# A nanobody against a leucine rich repeat variant from Roseateles

The surface covered by this nanobody is a stretch of helices and connecting loops, with exposed aromatic rings set among polar and charged side chains. It belongs to a leucine rich repeat variant protein from an unclassified Roseateles. None of these binders has been made or assayed, so every structure and outcome is a prediction.

Target sequence: MICSAEEFARLRISQIPAEQERAGSDDAPADVWLAVIERYPDMREWVANNKTVPLEVLDRLANDPSTAVRYTVAGKRKLSQDLQRALMRDPDSSVRHALACNAKCDTAVLAELTSDEEPFVSDAAKKRLQVRSGAL

Starting nanobody: QVQLQESGGGLVQAGGSLRLSCAASGSISGARTITWYRQAPGKQREWVATMLIYDRTDYASSVEGRFTLSRDNAKNTVYLQMNSLKPEDTAVYYCNLEIDSVKYWGQGTQVTVSS

This is the structural model for those sequences.
Amino acid sequence: MICSAEEFARLRISQIPAEQERAGSDDAPADVWLAVIERYPDMREWVANNKTVPLEVLDRLANDPSTAVRYTVAGKRKLSQDLQRALMRDPDSSVRHALACNAKCDTAVLAELTSDEEPFVSDAAKKRLQVRSGAL
Amino acid sequence: QVQLQESGGGLVQAGGSLRLSCAASGSISGARTITWYRQAPGKQREWVATMLIYDRTDYASSVEGRFTLSRDNAKNTVYLQMNSLKPEDTAVYYCNLEIDSVKYWGQGTQVTVSS
Repeated sequence: MICSAEEFARLRISQIPAEQERAGSDDAPADVWLAVIERYPDMREWVANNKTVPLEVLDRLANDPSTAVRYTVAGKRKLSQDLQRALMRDPDSSVRHALACNAKCDTAVLAELTSDEEPFVSDAAKKRLQVRSGAL
Repeated sequence: QVQLQESGGGLVQAGGSLRLSCAASGSISGARTITWYRQAPGKQREWVATMLIYDRTDYASSVEGRFTLSRDNAKNTVYLQMNSLKPEDTAVYYCNLEIDSVKYWGQGTQVTVSS
């Protein structure tokens, strides 16, 4: 368990592979994650990347001004339907593309993404739907 | 502010390979998207391939498996490796970079694939 924002920051920049693994895999209390977001803004995408980060924290990061942070959120497997619908309307096409490529993206959301104005987003959504149809 | 120059086009026989380059006058390390489009005479411009943040790539179905995007940040250059070329790949190829919400375009390079 990661017990402080300072501990997360140290683990994230460590050159020891096991410590970097802990930054990606260890859980932490929600207030620790929120403290990282406030005190280490350059590490927000790595908060989103952590495998244990709670949906509450992902909801906060989905509104981050950084496209890199929102892009990372869009790739998470635990996104709620509400969060997916917000991300499919993200002004940045790379965030919408990440959602279209997400294996856990709701089929209804994916279907709407097939009409996206950016060809690389709409094509990704069409490919994903074709894979799901073939897997039946 | 950023100027792009495509190169590497030319005449090649079907089944051949070409590598297109897109050289930028400034840093590309902050580019949000790197996209190649192509336009054949009398046709609308079509999307070919896009690289996003973290070097994730996606390709149009017509080129997937044959074309590969890459970049070299030290040289401020983007590449499109084109293998197994077909006559229908004949077009002017344009690179496009998006940096700080601004899209920059090159002037294009001609690719001609003979049967």

Residues are numbered sequentially along each chain, not by an antibody scheme, and all mutations are in the binder.

At the start, the binder's CDR2 loop lies across target Y71, H97 and F120, while framework W47 packs against target P119, F120 and D123. CDR1 and CDR3 supply salt bridges to target D92 and E118, respectively.

## The surface around target F120 and H97

The first design, R32→Q/T33→Y/T50→Y, ranks lower than the starting nanobody. In the original CDR1, R32 forms a salt bridge with target D92 and rests on T67, while T33 only grazes target F120. T50, in CDR2, packs against that same ring. The variant cannot be placed reliably on the target. Lost charge and added bulk are both plausible causes, but this design cannot separate them.

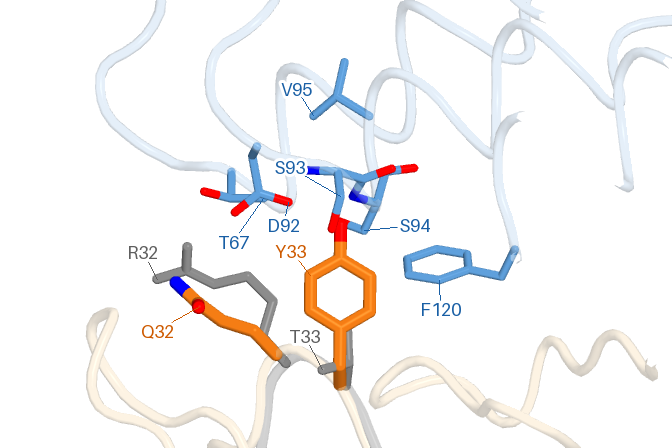
T33→Y and R32→Q, laid onto the earlier pose near target T67, D92 and F120, with old side chains gray, new ones orange and target residues blue. Dashes in these pictures mark polar contacts in a single prediction; the description keeps to bonds found in a majority of the models.

T50→F alone is predicted to be damaging, and it too leaves the pose uncertain. Two phenylalanines can pack well together, but only if there is room. The space between binder position 50 and target F120 is probably too tight for another ring.

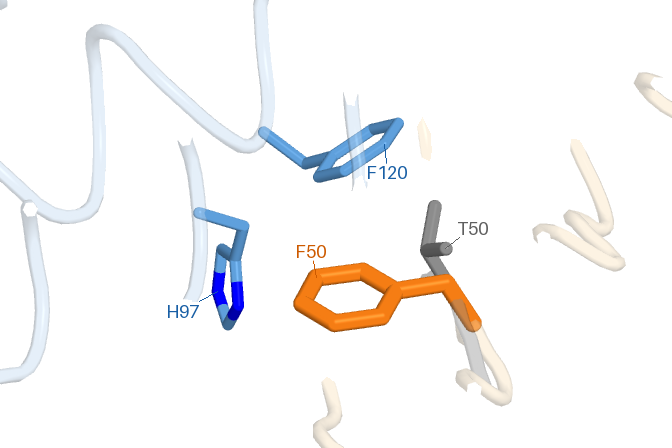
T50→F beside target H97 and F120.

D58→N is disfavored by the calculation. The CDR2 aspartate packs and hydrogen-bonds with target H97 and forms a salt bridge with K127, although it also lies near the like-charged target D123. Asparagine keeps the shape but removes the charge, and no dependable binding mode emerges. The carboxylate appears to be worth more than any repulsion it causes.

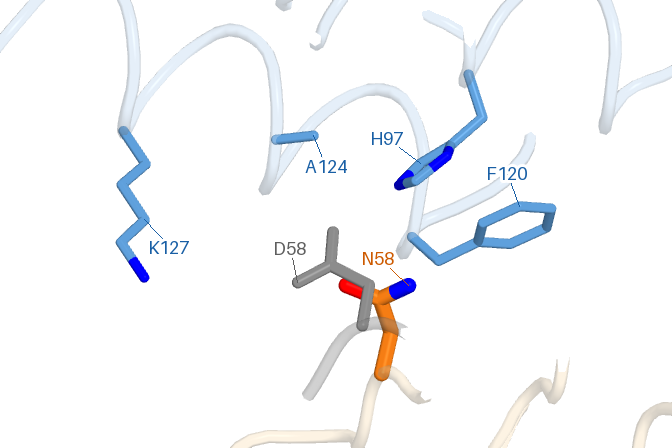
D58→N near target H97 and K127.

T50→A ranks far higher than the start and becomes the best design so far. Alanine still packs on target F120, and other binder residues gain contacts: T33 now packs on F120, W47 hydrogen-bonds to target D123, and I53 reaches target S94. Trimming the branched threonine to a methyl group probably lets the surfaces settle closer together, which fits the poor result with phenylalanine.

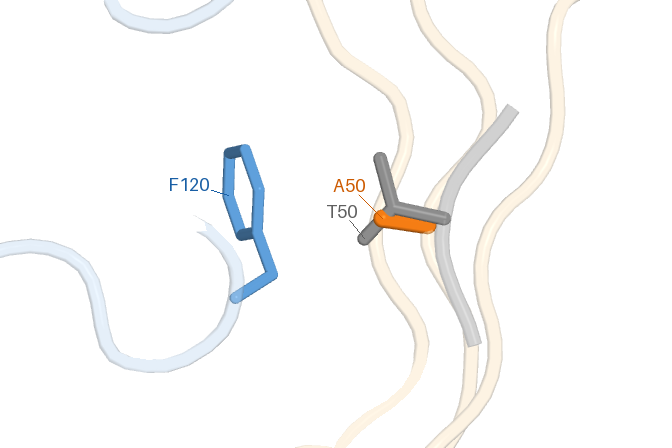
T50→A next to target F120.

L52→G, made with A50 in place, is predicted to be severely damaging. This CDR2 leucine packs against target H97 and F120, and without it the model finds no convincing pose. Glycine removes a hydrophobic side chain and makes the backbone more flexible, and either effect could be costly. Smaller is not better everywhere around F120.

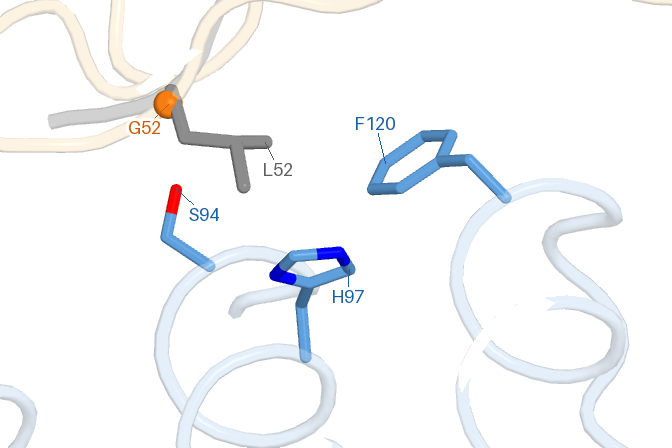
L52→G, laid onto the earlier pose near target S94, H97 and F120.

T35→S/A50→Y/R56→Y ranks far lower than the best design so far, with no reliable placement. Before mutation, binder T35 lightly brushes target F120, A50 packs against it, and R56 hydrogen-bonds to target Y71. The ring at position 50 is a likely culprit, given the earlier designs, although the other mutations may contribute.

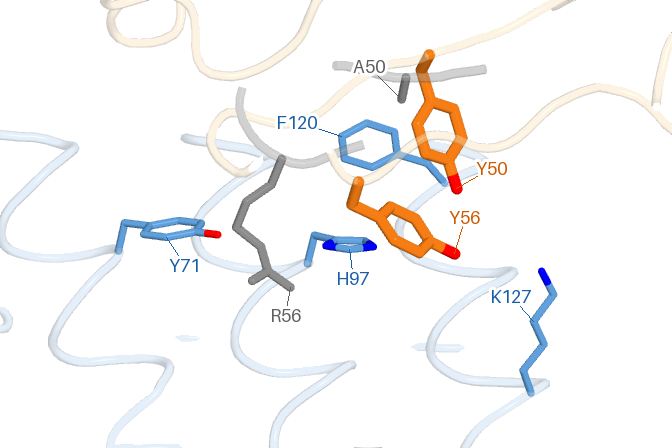
A50→Y and R56→Y near target Y71, H97 and F120.

## CDR2 from target Y71 to K127

I53→P is predicted to be advantageous and joins A50 in the best design so far. The CDR2 isoleucine packs on target T67, A68, Y71 and S94, whereas proline keeps only Y71 and S94. Elsewhere, binder Y37 gains a hydrogen bond to target E118, and E98 gains one to the backbone of target S93 while approaching the like-charged D92. Binder R32 loses its bonds to target T67 and D92. Proline restricts the backbone, so it may hold the loop in a shape that improves the overall fit despite less local packing.

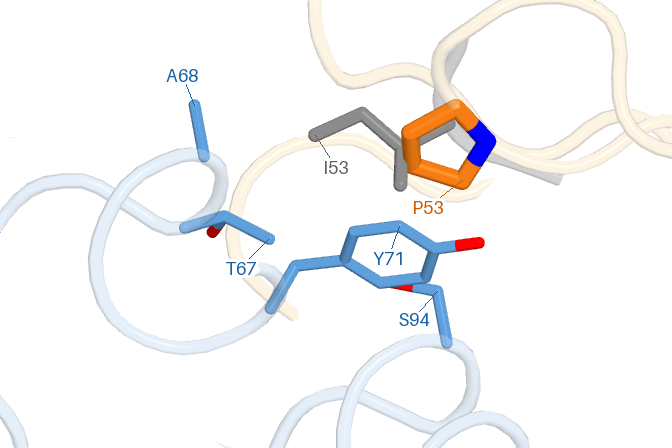
I53→P among target T67, A68, Y71 and S94.

The calculation strongly disfavors D58→L/D100→V/S101→T, which has no well-defined pose. In the parent's CDR3, D100 only skims target T67 and D92, and S101 packs on target P91. Leucine at 58 can reproduce neither the hydrogen bond to target H97 nor the salt bridge to K127. That loss may be enough to explain the result, but the CDR3 mutations are not tested separately.

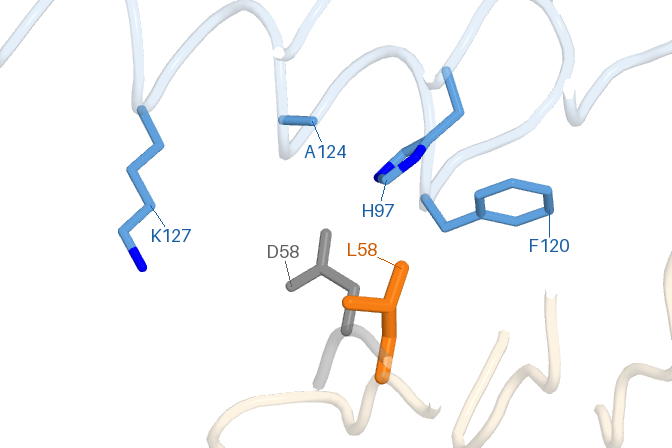
D58→L near target H97 and K127.

D58→E also ranks far lower. Glutamate still packs on target H97, but both the hydrogen bond to it and the salt bridge to target K127 disappear. The extra methylene presumably carries the carboxylate out of position. Together with the asparagine result, this suggests that the site needs both the charge and the length of aspartate.

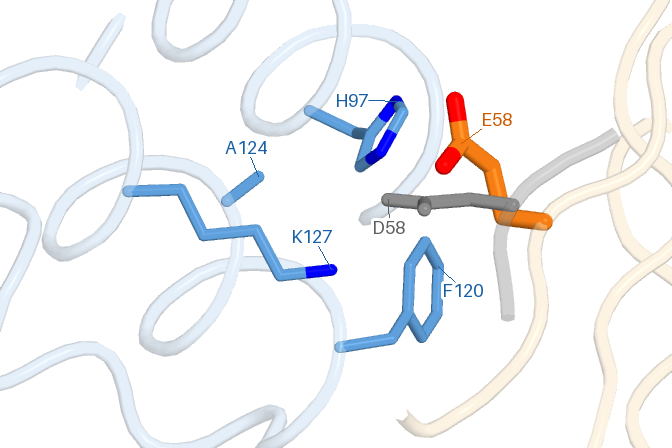
D58→E beside target H97 and K127.

P53→V/R56→W/D58→S is predicted to be highly damaging, and its position on the target is unresolved. The mutations replace the proline that packs on target Y71 and S94, the arginine that hydrogen-bonds to Y71, and the aspartate that links target H97 and K127. Losing D58 again fits the pattern, though valine and tryptophan may add costs of their own.

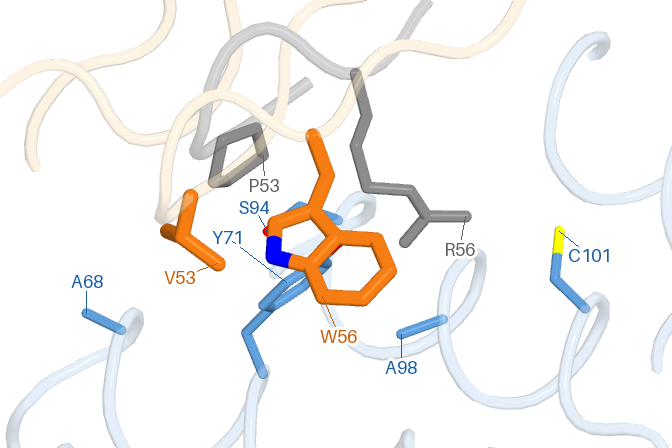
P53→V and R56→W near target A68, Y71 and S94.

P53→F/Y54→N/E98→S is tolerated, ranking about level with the best design so far, and is not carried forward. F53 spreads over target T67 and A68 as well as Y71 and S94. N54 gives up the tyrosine's hydrogen bond to target E45 but forms one to Y71, against which it still packs. In CDR3, S98 loses the glutamate's bonds to target S93 along with its closeness to the negative D92. Binder T33 gains a hydrogen bond to target S94, and S101 leaves target P91. Gains and losses may cancel, but position 53 evidently has room for a ring in this combination.

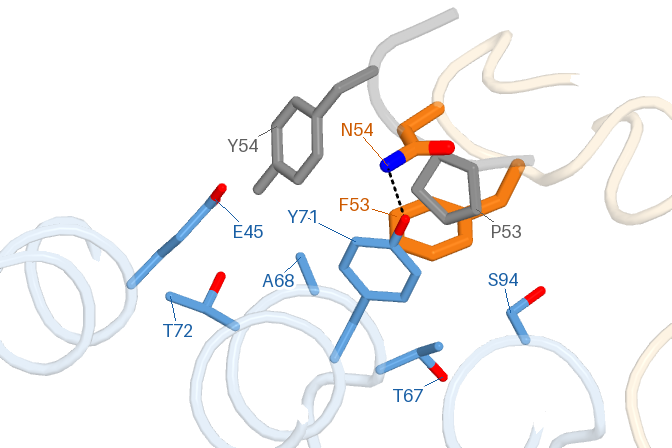
P53→F and Y54→N near target E45, T67, A68, Y71 and S94.

## The edges of the interface

Y59→Q, at the end of CDR2, ranks lower. Both residues hydrogen-bond to target K127 through their backbone, so the contacts do not explain the drop. The tyrosine may help support the nanobody's own structure.

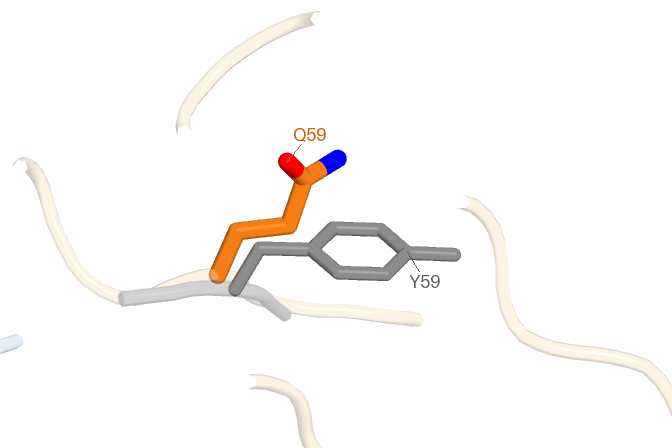
Y59→Q, with no target residue close enough to be drawn.

K103→R in CDR3 is predicted to be neutral and is not kept. Arginine preserves the lysine's salt bridge with target E118, and binder T35 gains packing on target F120 without a clear benefit. Either positive side chain seems to serve here.

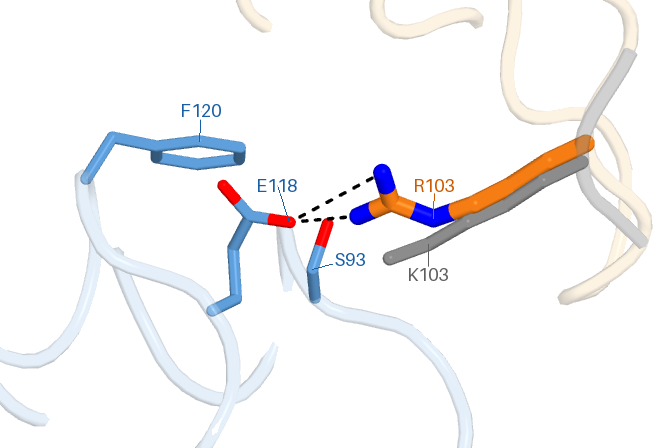
K103→R near target S93, E118 and F120.

Y54→H leaves the ranking essentially unchanged, so the tyrosine stays. Histidine likewise hydrogen-bonds to target E45 and packs on Y71. Both side chains offer a flat ring with a hydrogen-bond donor, which probably explains why they are interchangeable.

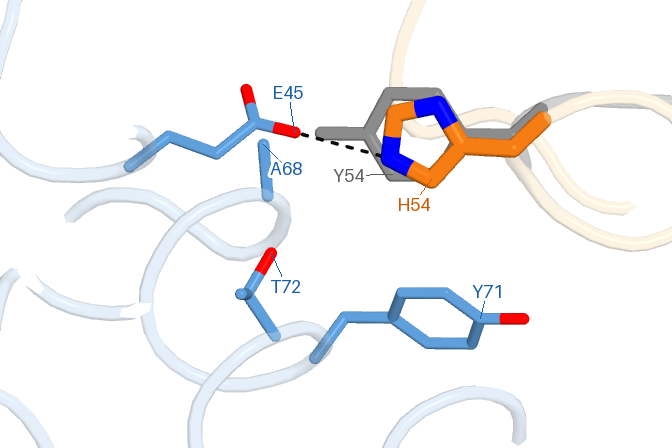
Y54→H beside target E45 and Y71.

R32→N/R56→N/S101→G is favored by the calculation and is carried forward. Binder position 32 has no stable contact with the target either before or after mutation. N56 keeps the arginine's hydrogen bond to target Y71 with a shorter, neutral side chain. G101 only brushes target P91 and D92, where serine packed on P91, and binder T35 gains packing on target F120. Shedding long, flexible side chains may help, but the contacts give no clear explanation and no single mutation can be credited.

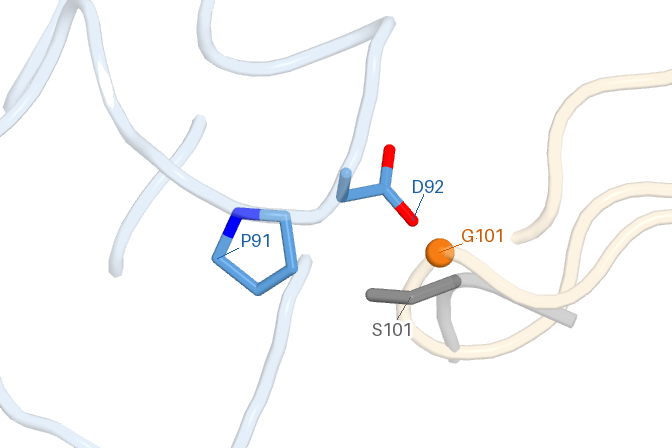
S101→G near target P91 and D92.

## The complete interface

The best design overall carries R32→N/T50→A/I53→P/R56→N/S101→G. It ranks far higher than the starting nanobody, and its interface is predicted with confidence.

Final nanobody: QVQLQESGGGLVQAGGSLRLSCAASGSISGANTITWYRQAPGKQREWVAAMLPYDNTDYASSVEGRFTLSRDNAKNTVYLQMNSLKPEDTAVYYCNLEIDGVKYWGQGTQVTVSS

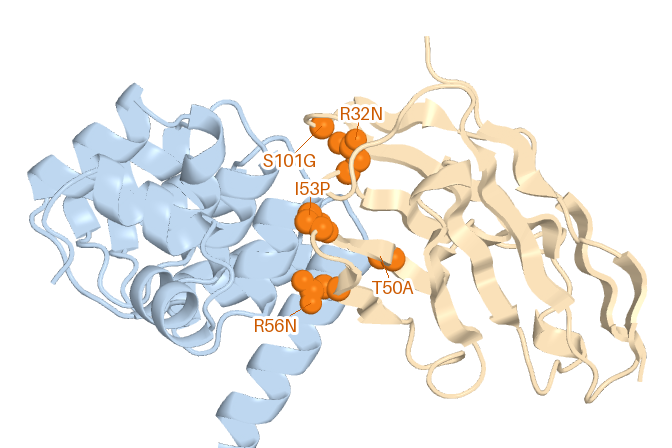
The whole final complex, with the target pale blue, the binder pale orange and the side chains that differ from the start as orange spheres.

## What this target wants from a binder

The predictions favor close packing around target F120, supplied by binder T35, W47, A50 and L52. Position 50 does best with a small side chain, while position 52 benefits from the hydrophobic bulk of leucine. Aspartate is preferred at 58, where it hydrogen-bonds to target H97. Its salt bridge to target K127 appears in earlier models but not in the final one.

Against target Y71, the calculation favors proline at binder position 53, accepts tyrosine or histidine at 54 to reach target E45, and accommodates arginine or asparagine as the hydrogen-bonding residue at 56. Target E118 pairs with binder Y37 and with lysine or arginine at 103. Binder E98 and D100 hydrogen-bond to target S93 and T67, respectively, although both sit near the negative target D92.

The changes to avoid, according to the predictions, are an aromatic ring at binder position 50, glycine at 52, glutamine at 59, and replacement of D58, even by its closest chemical relatives.